The target is a four-helix bundle protein from Nostocales, and the sequence used here may be just one domain of it.

Target sequence: MSVPSNIAEGYGRVHKAEYVRFLQIALGSLRELDTQLIIAKEVGLANPELFTSVMNEVDEMQKIMVATLQKVQNN

The starting design is a helical minibinder of 88 residues: MKKAADALLKGSKTLFSEIRKRGKKGIKKILKELYESFEELAGDDDEVKEDLEDFKEALENIKSDEDVFEAILVVLRAILRYLRRIAA

The two are predicted to dock like this:
Amino acid sequence: MSVPSNIAEGYGRVHKAEYVRFLQIALGSLRELDTQLIIAKEVGLANPELFTSVMNEVDEMQKIMVATLQKVQNN
Amino acid sequence: MKKAADALLKGSKTLFSEIRKRGKKGIKKILKELYESFEELAGDDDEVKEDLEDFKEALENIKSDEDVFEAILVVLRAILRYLRRIAA
């Protein structure tokens, strides 16, 4: 993917290093969130379908951020 | 449920109630960190501004367990919309 100038323009004044830092921080936060959701599921919050939906969204976002990091850091 | 299992469950529910309270605070802290990081990265983007206002409202209005999960979904979808737009 050839997007270095698009990345800079899409972010306004954001540099590649700042984008990478955000993705790394967000990925760490999502991993912590996944752990907290597992604990919350074990304590029996009232809506099991909401757990399934939210945990799936968290897992998918982690995959997206890993792939995005790889593309940004390889270009 | 067996009598021994009921006693363990009751004790576990008390512990889980405390873990649940701490877990909600931990989730809110994570969401605030995501808000701040996302705002710092892309807060000047008009579409992001709109999504961040929705997320900020969701964070400030957390009262029930369902509100916590709604706030999670709001921020994830906001970030996903941004990532898809800049990756396209």

The site is a largely hydrophobic face of the target, running from Y19 and F22, past L33, V54 and M61, to a loop around L45, with the acidic E32 and E57 along its sides. The binder covers it with its first and third helices. All structures and changes in binding described here are computed predictions, not measurements. Every mutation is in the binder, and each candidate is compared with the parent sequence, the best design up to that point.

I to P at position 19 is likely to be highly detrimental to binding. In the parent sequence, this first-helix isoleucine rests against target V43; with proline, no reliable complex is predicted. Proline lacks a backbone amide hydrogen and tends to kink helices, so the damage may extend beyond the local contact. The mutation is dropped.

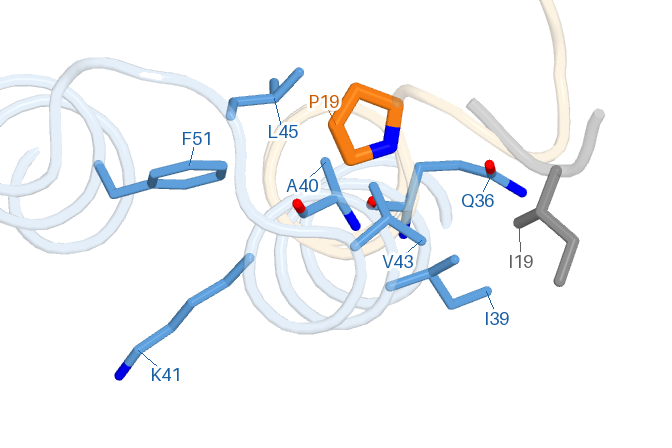
I to P at position 19, overlaid on the parent pose near target I39, V43 and L45, with the old side chain gray, the new one orange and target residues blue. The close-ups each come from a single predicted structure, whose polar contacts are dashed; some don't hold up in repeat predictions, and the text doesn't count them.

With E to R at position 33 installed, the design is expected to be a superior binder. The glutamate sits close to target E32, placing like charges together. Arginine forms a salt bridge with E32, hydrogen bonds to target S29 and lies against target I25. Turning repulsion into attraction plausibly explains the gain, and this candidate becomes the parent sequence.

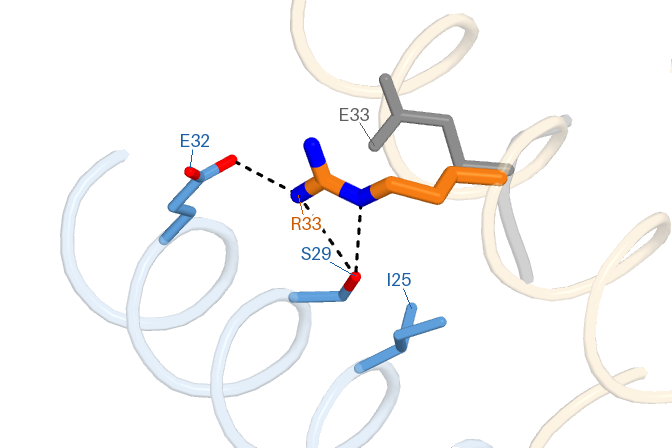
E to R at position 33, with target I25, S29 and E32.

I'd call L to I at position 76 a predicted loss for binding. From the third helix, leucine reaches target E57, V58 and M61. Isoleucine meets target L33 and V54 instead, and the binder docks differently. The two are the same size, so isoleucine's branch next to the backbone may be what fits poorly. Leucine stays.

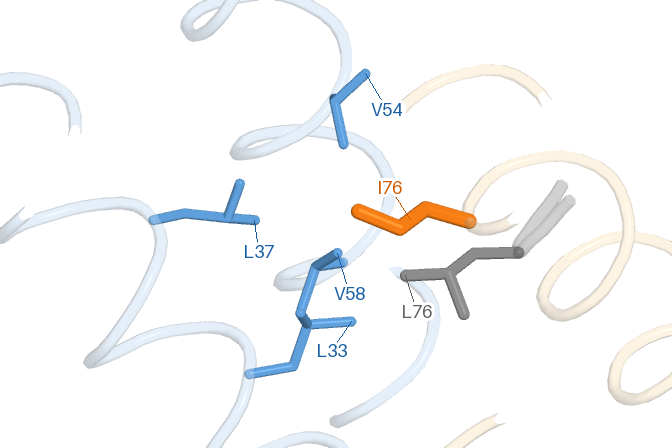
L to I at position 76, with the parent overlaid on the new pose, beside target L33, L37, V54 and V58.

If I to L at position 86 goes ahead, the parent sequence is predicted to be roughly matched as a binder. Near the end of the third helix, either side chain leans on target Y19, so the same pair of isomers seems interchangeable here. The parent sequence is unchanged.

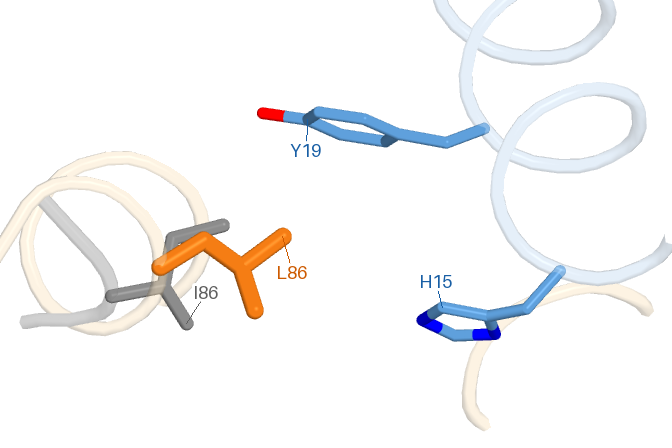
I to L at position 86, with target H15 and Y19.

For L to K at position 76, predicted affinity falls sharply. Leucine's contacts with target E57, V58 and M61 give way to no dependable docking at all. Although E57 could in principle pair with lysine, the charge would probably be buried among nonpolar groups. With the isoleucine result, this suggests that the position needs both leucine's shape and its hydrophobicity, and leucine is retained.

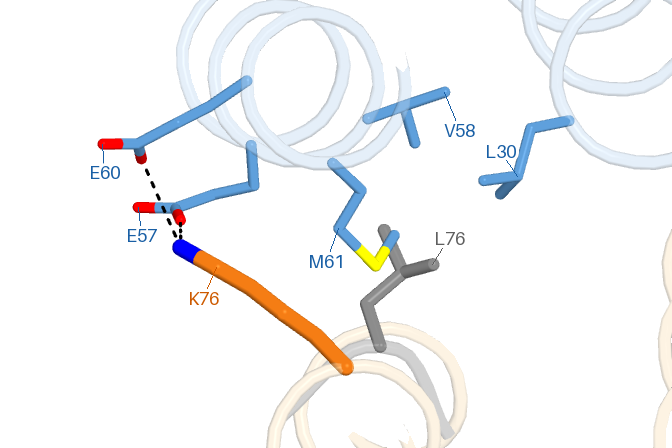
L to K at position 76, with target L30, E57, V58 and M61.

I to T at position 30 is likely to be about neutral for binding. The first-helix isoleucine touches target S29, E32, L33 and Q36. Threonine keeps S29 and L33, loses E32 and hydrogen bonds to Q36. The backbone of binder G26 also bonds to Q36, and binder I72 reaches target L37. These gains may offset the smaller nonpolar surface, but the mutation is not adopted.

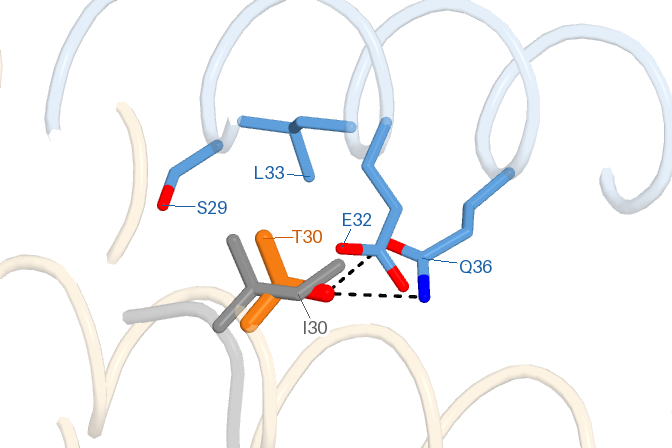
I to T at position 30, with target S29, E32, L33 and Q36.

With I to F at position 27 and Y to H at position 82 installed, the design is expected to be a far inferior binder. In the parent sequence, binder I27 sits against target L33, while Y82 has no consistent partner on the target. The candidate yields no trustworthy complex. A phenyl ring could crowd L33, or histidine could disturb the binder's own packing; the two effects cannot be separated. Both mutations are discarded.

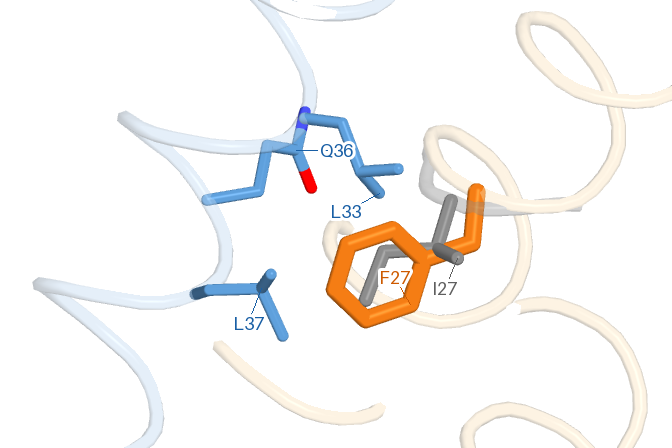
I to F at position 27, with target L33, Q36 and L37.

I'd call L to F at position 34 with F to M at position 38 a heavy predicted loss. These residues lie a turn apart on the first helix, leucine against target A26 and S29, and phenylalanine against target F22. Once they change, the binder cannot be placed with confidence. Extra bulk over the small A26 and loss of the aromatic pairing are both possible causes. Neither mutation is kept.

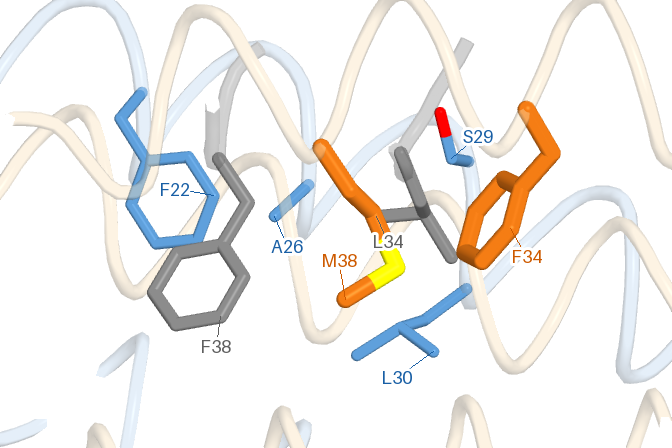
L to F at position 34 and F to M at position 38, overlaid on the parent pose near target F22, A26, S29 and L30.

If E to K at position 40 and L to I at position 80 go ahead, the parent sequence is predicted to remain much the better binder. The glutamate only grazes target R21, and lysine only grazes target E18. At position 80, isoleucine keeps leucine's contact with target M61 and adds I64. These contacts do not explain so large a drop, and the pair is rejected.

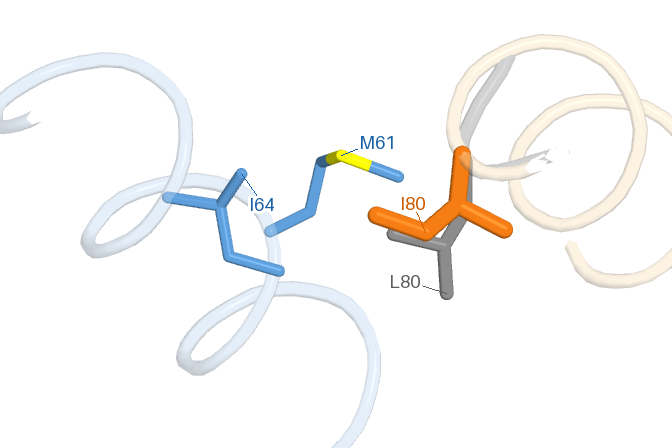
L to I at position 80, with target M61 and I64.

For D to G at position 65 with A to F at position 87, predicted affinity rises. At one end of the third helix, glycine gives up the aspartate's contact with target L45. At the other, where alanine made no lasting contact, phenylalanine settles against target L23, I64, M65 and T68. The binder shifts: its S37 and F38 reach target A26 and its L34 reaches target L30, while its I19 leaves target V43 and its R33 loses the bond to target S29. The new hydrophobic contact is an appealing explanation, but neither mutation is tested alone. Both enter the parent sequence.

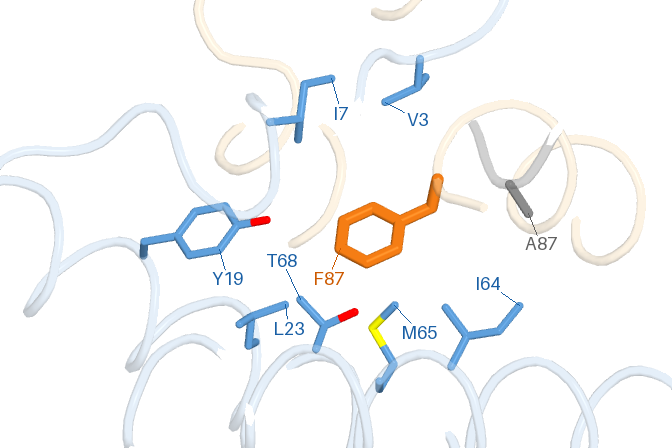
A to F at position 87, with the parent overlaid on the new pose, beside target L23, I64, M65 and T68.

R to Y at position 20 is likely to be very detrimental to binding. This first-helix arginine lies along target L45 and hydrogen bonds to its backbone. Tyrosine keeps the nonpolar contact but loses the bond, and contacts along the third helix rearrange. Arginine's flexible reach probably suits the loop's exposed backbone better than a rigid ring does, so it stays.

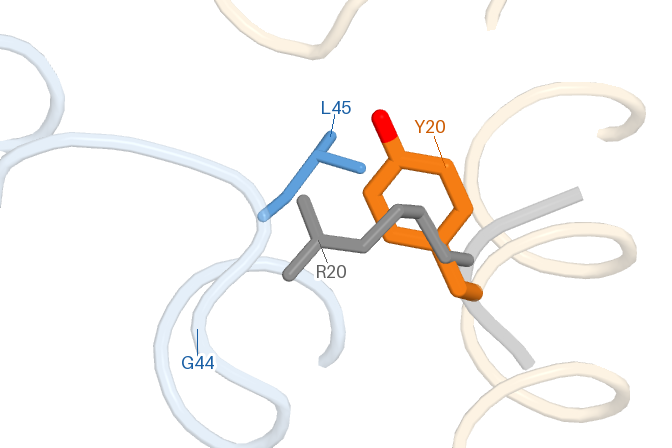
R to Y at position 20, with target G44 and L45.

With I to Y at position 19 and I to L at position 30 installed, the design is expected to be a much poorer binder. In the parent sequence, binder I19 now touches target L45, and I30 spans target S29, E32, L33 and Q36. Neither replacement holds a contact. The binder moves, bringing its K2, L9 and K13 onto the target and pulling its R20 and I27 away. Either mutation could be responsible, and both are dropped.

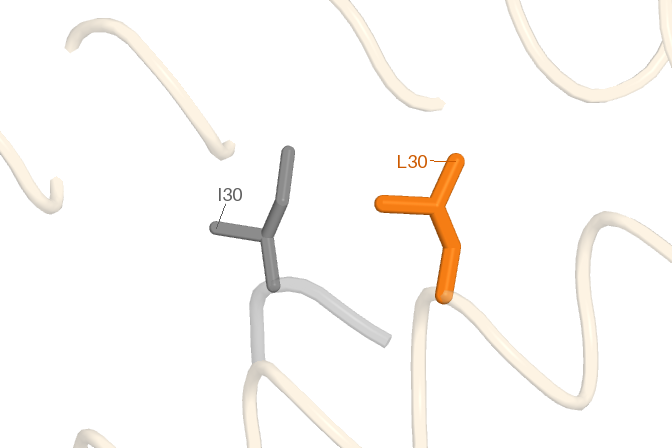
I to L at position 30, with the parent overlaid on the new pose and no target residue near enough to draw.

I'd call L to V at position 41 with R to M at position 77 a major predicted loss. Binder L41 nestles among target Y19, F22 and L23, while R77 hydrogen bonds to target S53 and touches V54. No convincing complex emerges for the candidate. Valine shortens the reach toward the aromatic rings and methionine removes a hydrogen bond donor, so either may matter. The parent sequence stands.

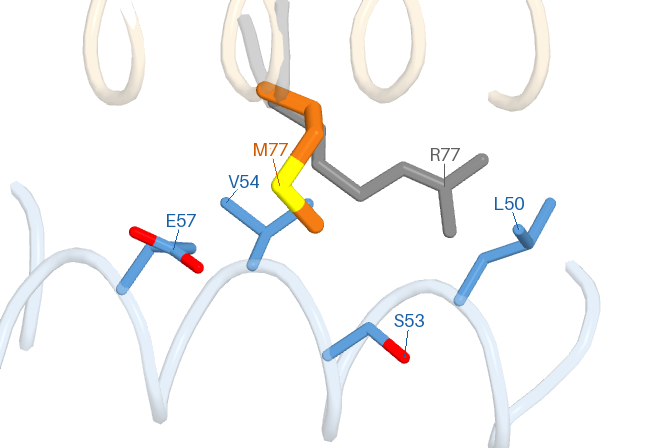
R to M at position 77, with target L50, S53, V54 and E57.

If L to T at position 41 and R to E at position 84 go ahead, the parent sequence is predicted to remain far stronger. Threonine still touches target Y19 and F22 but loses L23. Binder R84 forms a salt bridge with target E57 and touches I64, whereas glutamate does neither, and the binder shifts. Shortening position 41 again accompanies a large drop, but the charge reversal near E57 could also account for it. Neither is carried forward.

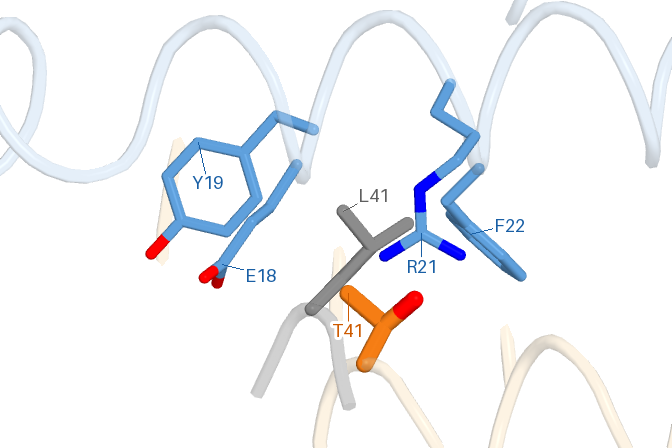
L to T at position 41, with the parent overlaid on the new pose, beside target E18, Y19, R21 and F22.

For F to L at position 69, predicted affinity increases. Early in the third helix, phenylalanine contacts target A40, L45 and F51; leucine sits among target A46, L50, F51 and V54. The binder adjusts so that its I19 regains target V43 and its R20 hydrogen bonds to the backbone of V43 instead of L45, though its I30 and L34 lose some contact. The smaller side chain may let this end seat more comfortably against the loop. This candidate becomes the parent sequence.

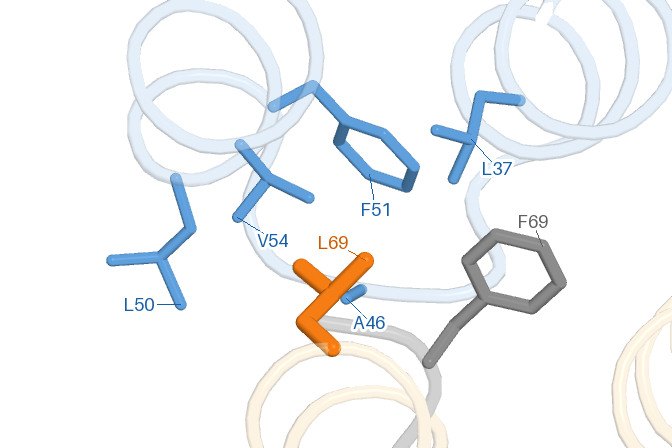
F to L at position 69, with the parent overlaid on the new pose, beside target A46, L50, F51 and V54.

K to L at position 3 is likely to be neutral for binding. Neither residue engages the target from the start of the first helix, which fits the lack of effect. Binder I86 picks up target Y11 without evident benefit, and lysine stays.

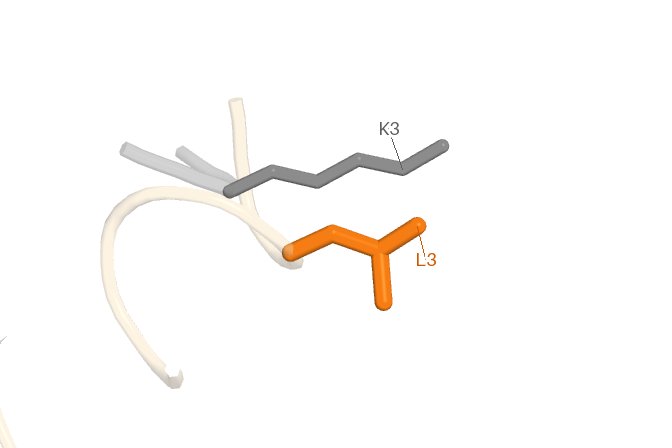
K to L at position 3, with no target residue near enough to draw.

With V to S at position 48 and I to K at position 86 installed, the design is expected to be a roughly equivalent binder. Position 48, on the second helix, makes no steady target contact either way. Lysine rests on target Y19 as isoleucine does, presumably through its methylene chain. Binder R33 loses its bond to target S29 and R77 its salt bridge with target E57, at little apparent net cost. The parent sequence is kept.

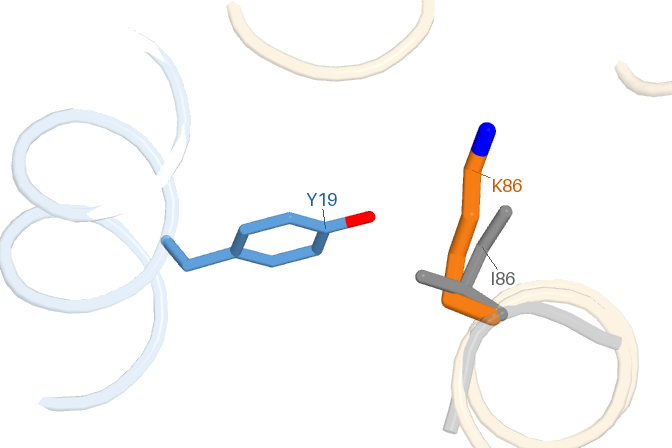
I to K at position 86, with target Y19.

I'd call L to V at position 34 a predicted loss for binding. Leucine lies against target A26 and S29, while valine merely brushes these and F22. Despite some new contacts nearby, the salt bridge from binder R77 to target E57 and the hydrogen bond from binder Y82 to target Y19 disappear. Valine's shape probably fits less well than leucine's over this shallow surface, and it is not adopted.

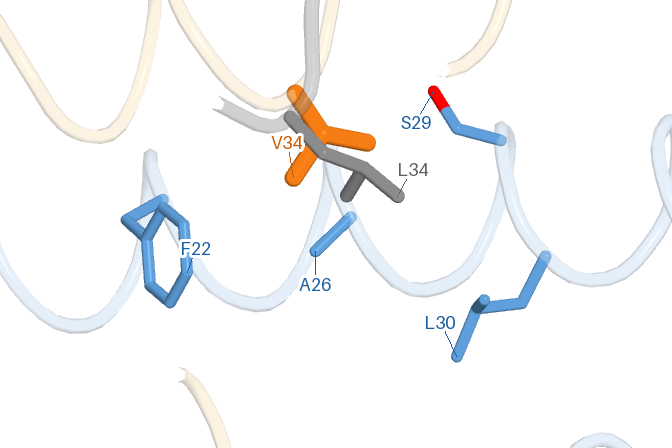
L to V at position 34, with target F22, A26, S29 and L30.

The best design carries E to R at position 33, D to G at position 65, F to L at position 69 and A to F at position 87. It has a confidently modelled interface and is predicted to bind far better than the starting design.

Final sequence: MKKAADALLKGSKTLFSEIRKRGKKGIKKILKRLYESFEELAGDDDEVKEDLEDFKEALENIKSGEDVLEAILVVLRAILRYLRRIFA

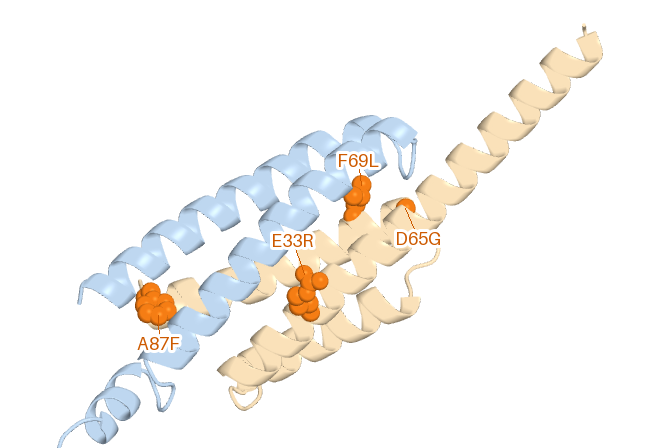
The whole final complex, with the target pale blue, the binder pale orange and side chains that differ from the start as orange spheres.

Against this target, the predictions favor a well-fitted hydrophobic strip with polar partners at its edges. On the binder's third helix, they favor leucine at 69 by target L50, F51 and V54, and leucine at 76 by target V58 and M61. Phenylalanine at 87, which ends up against target Y11, Y19, T68 and V72, is favored together with glycine at 65. On the first helix, leucine at 34 suits target A26 and S29. Binder I19, I27, F38 and L41 complete the strip and seem best preserved, although evidence for the last three comes only from paired mutations.

At the edges, the predictions favor arginine at 33 opposite target E32 and arginine at 20 beside the loop backbone, with binder R77 pairing with target E57. Position 86 accepts leucine or lysine, position 30 accepts threonine, and the changes tried at 3 and 48 appear to matter little. They disfavor proline at 19, tyrosine at 20, an acid facing target E32, lysine at 76, and side chains branched next to the backbone at 34 or 76.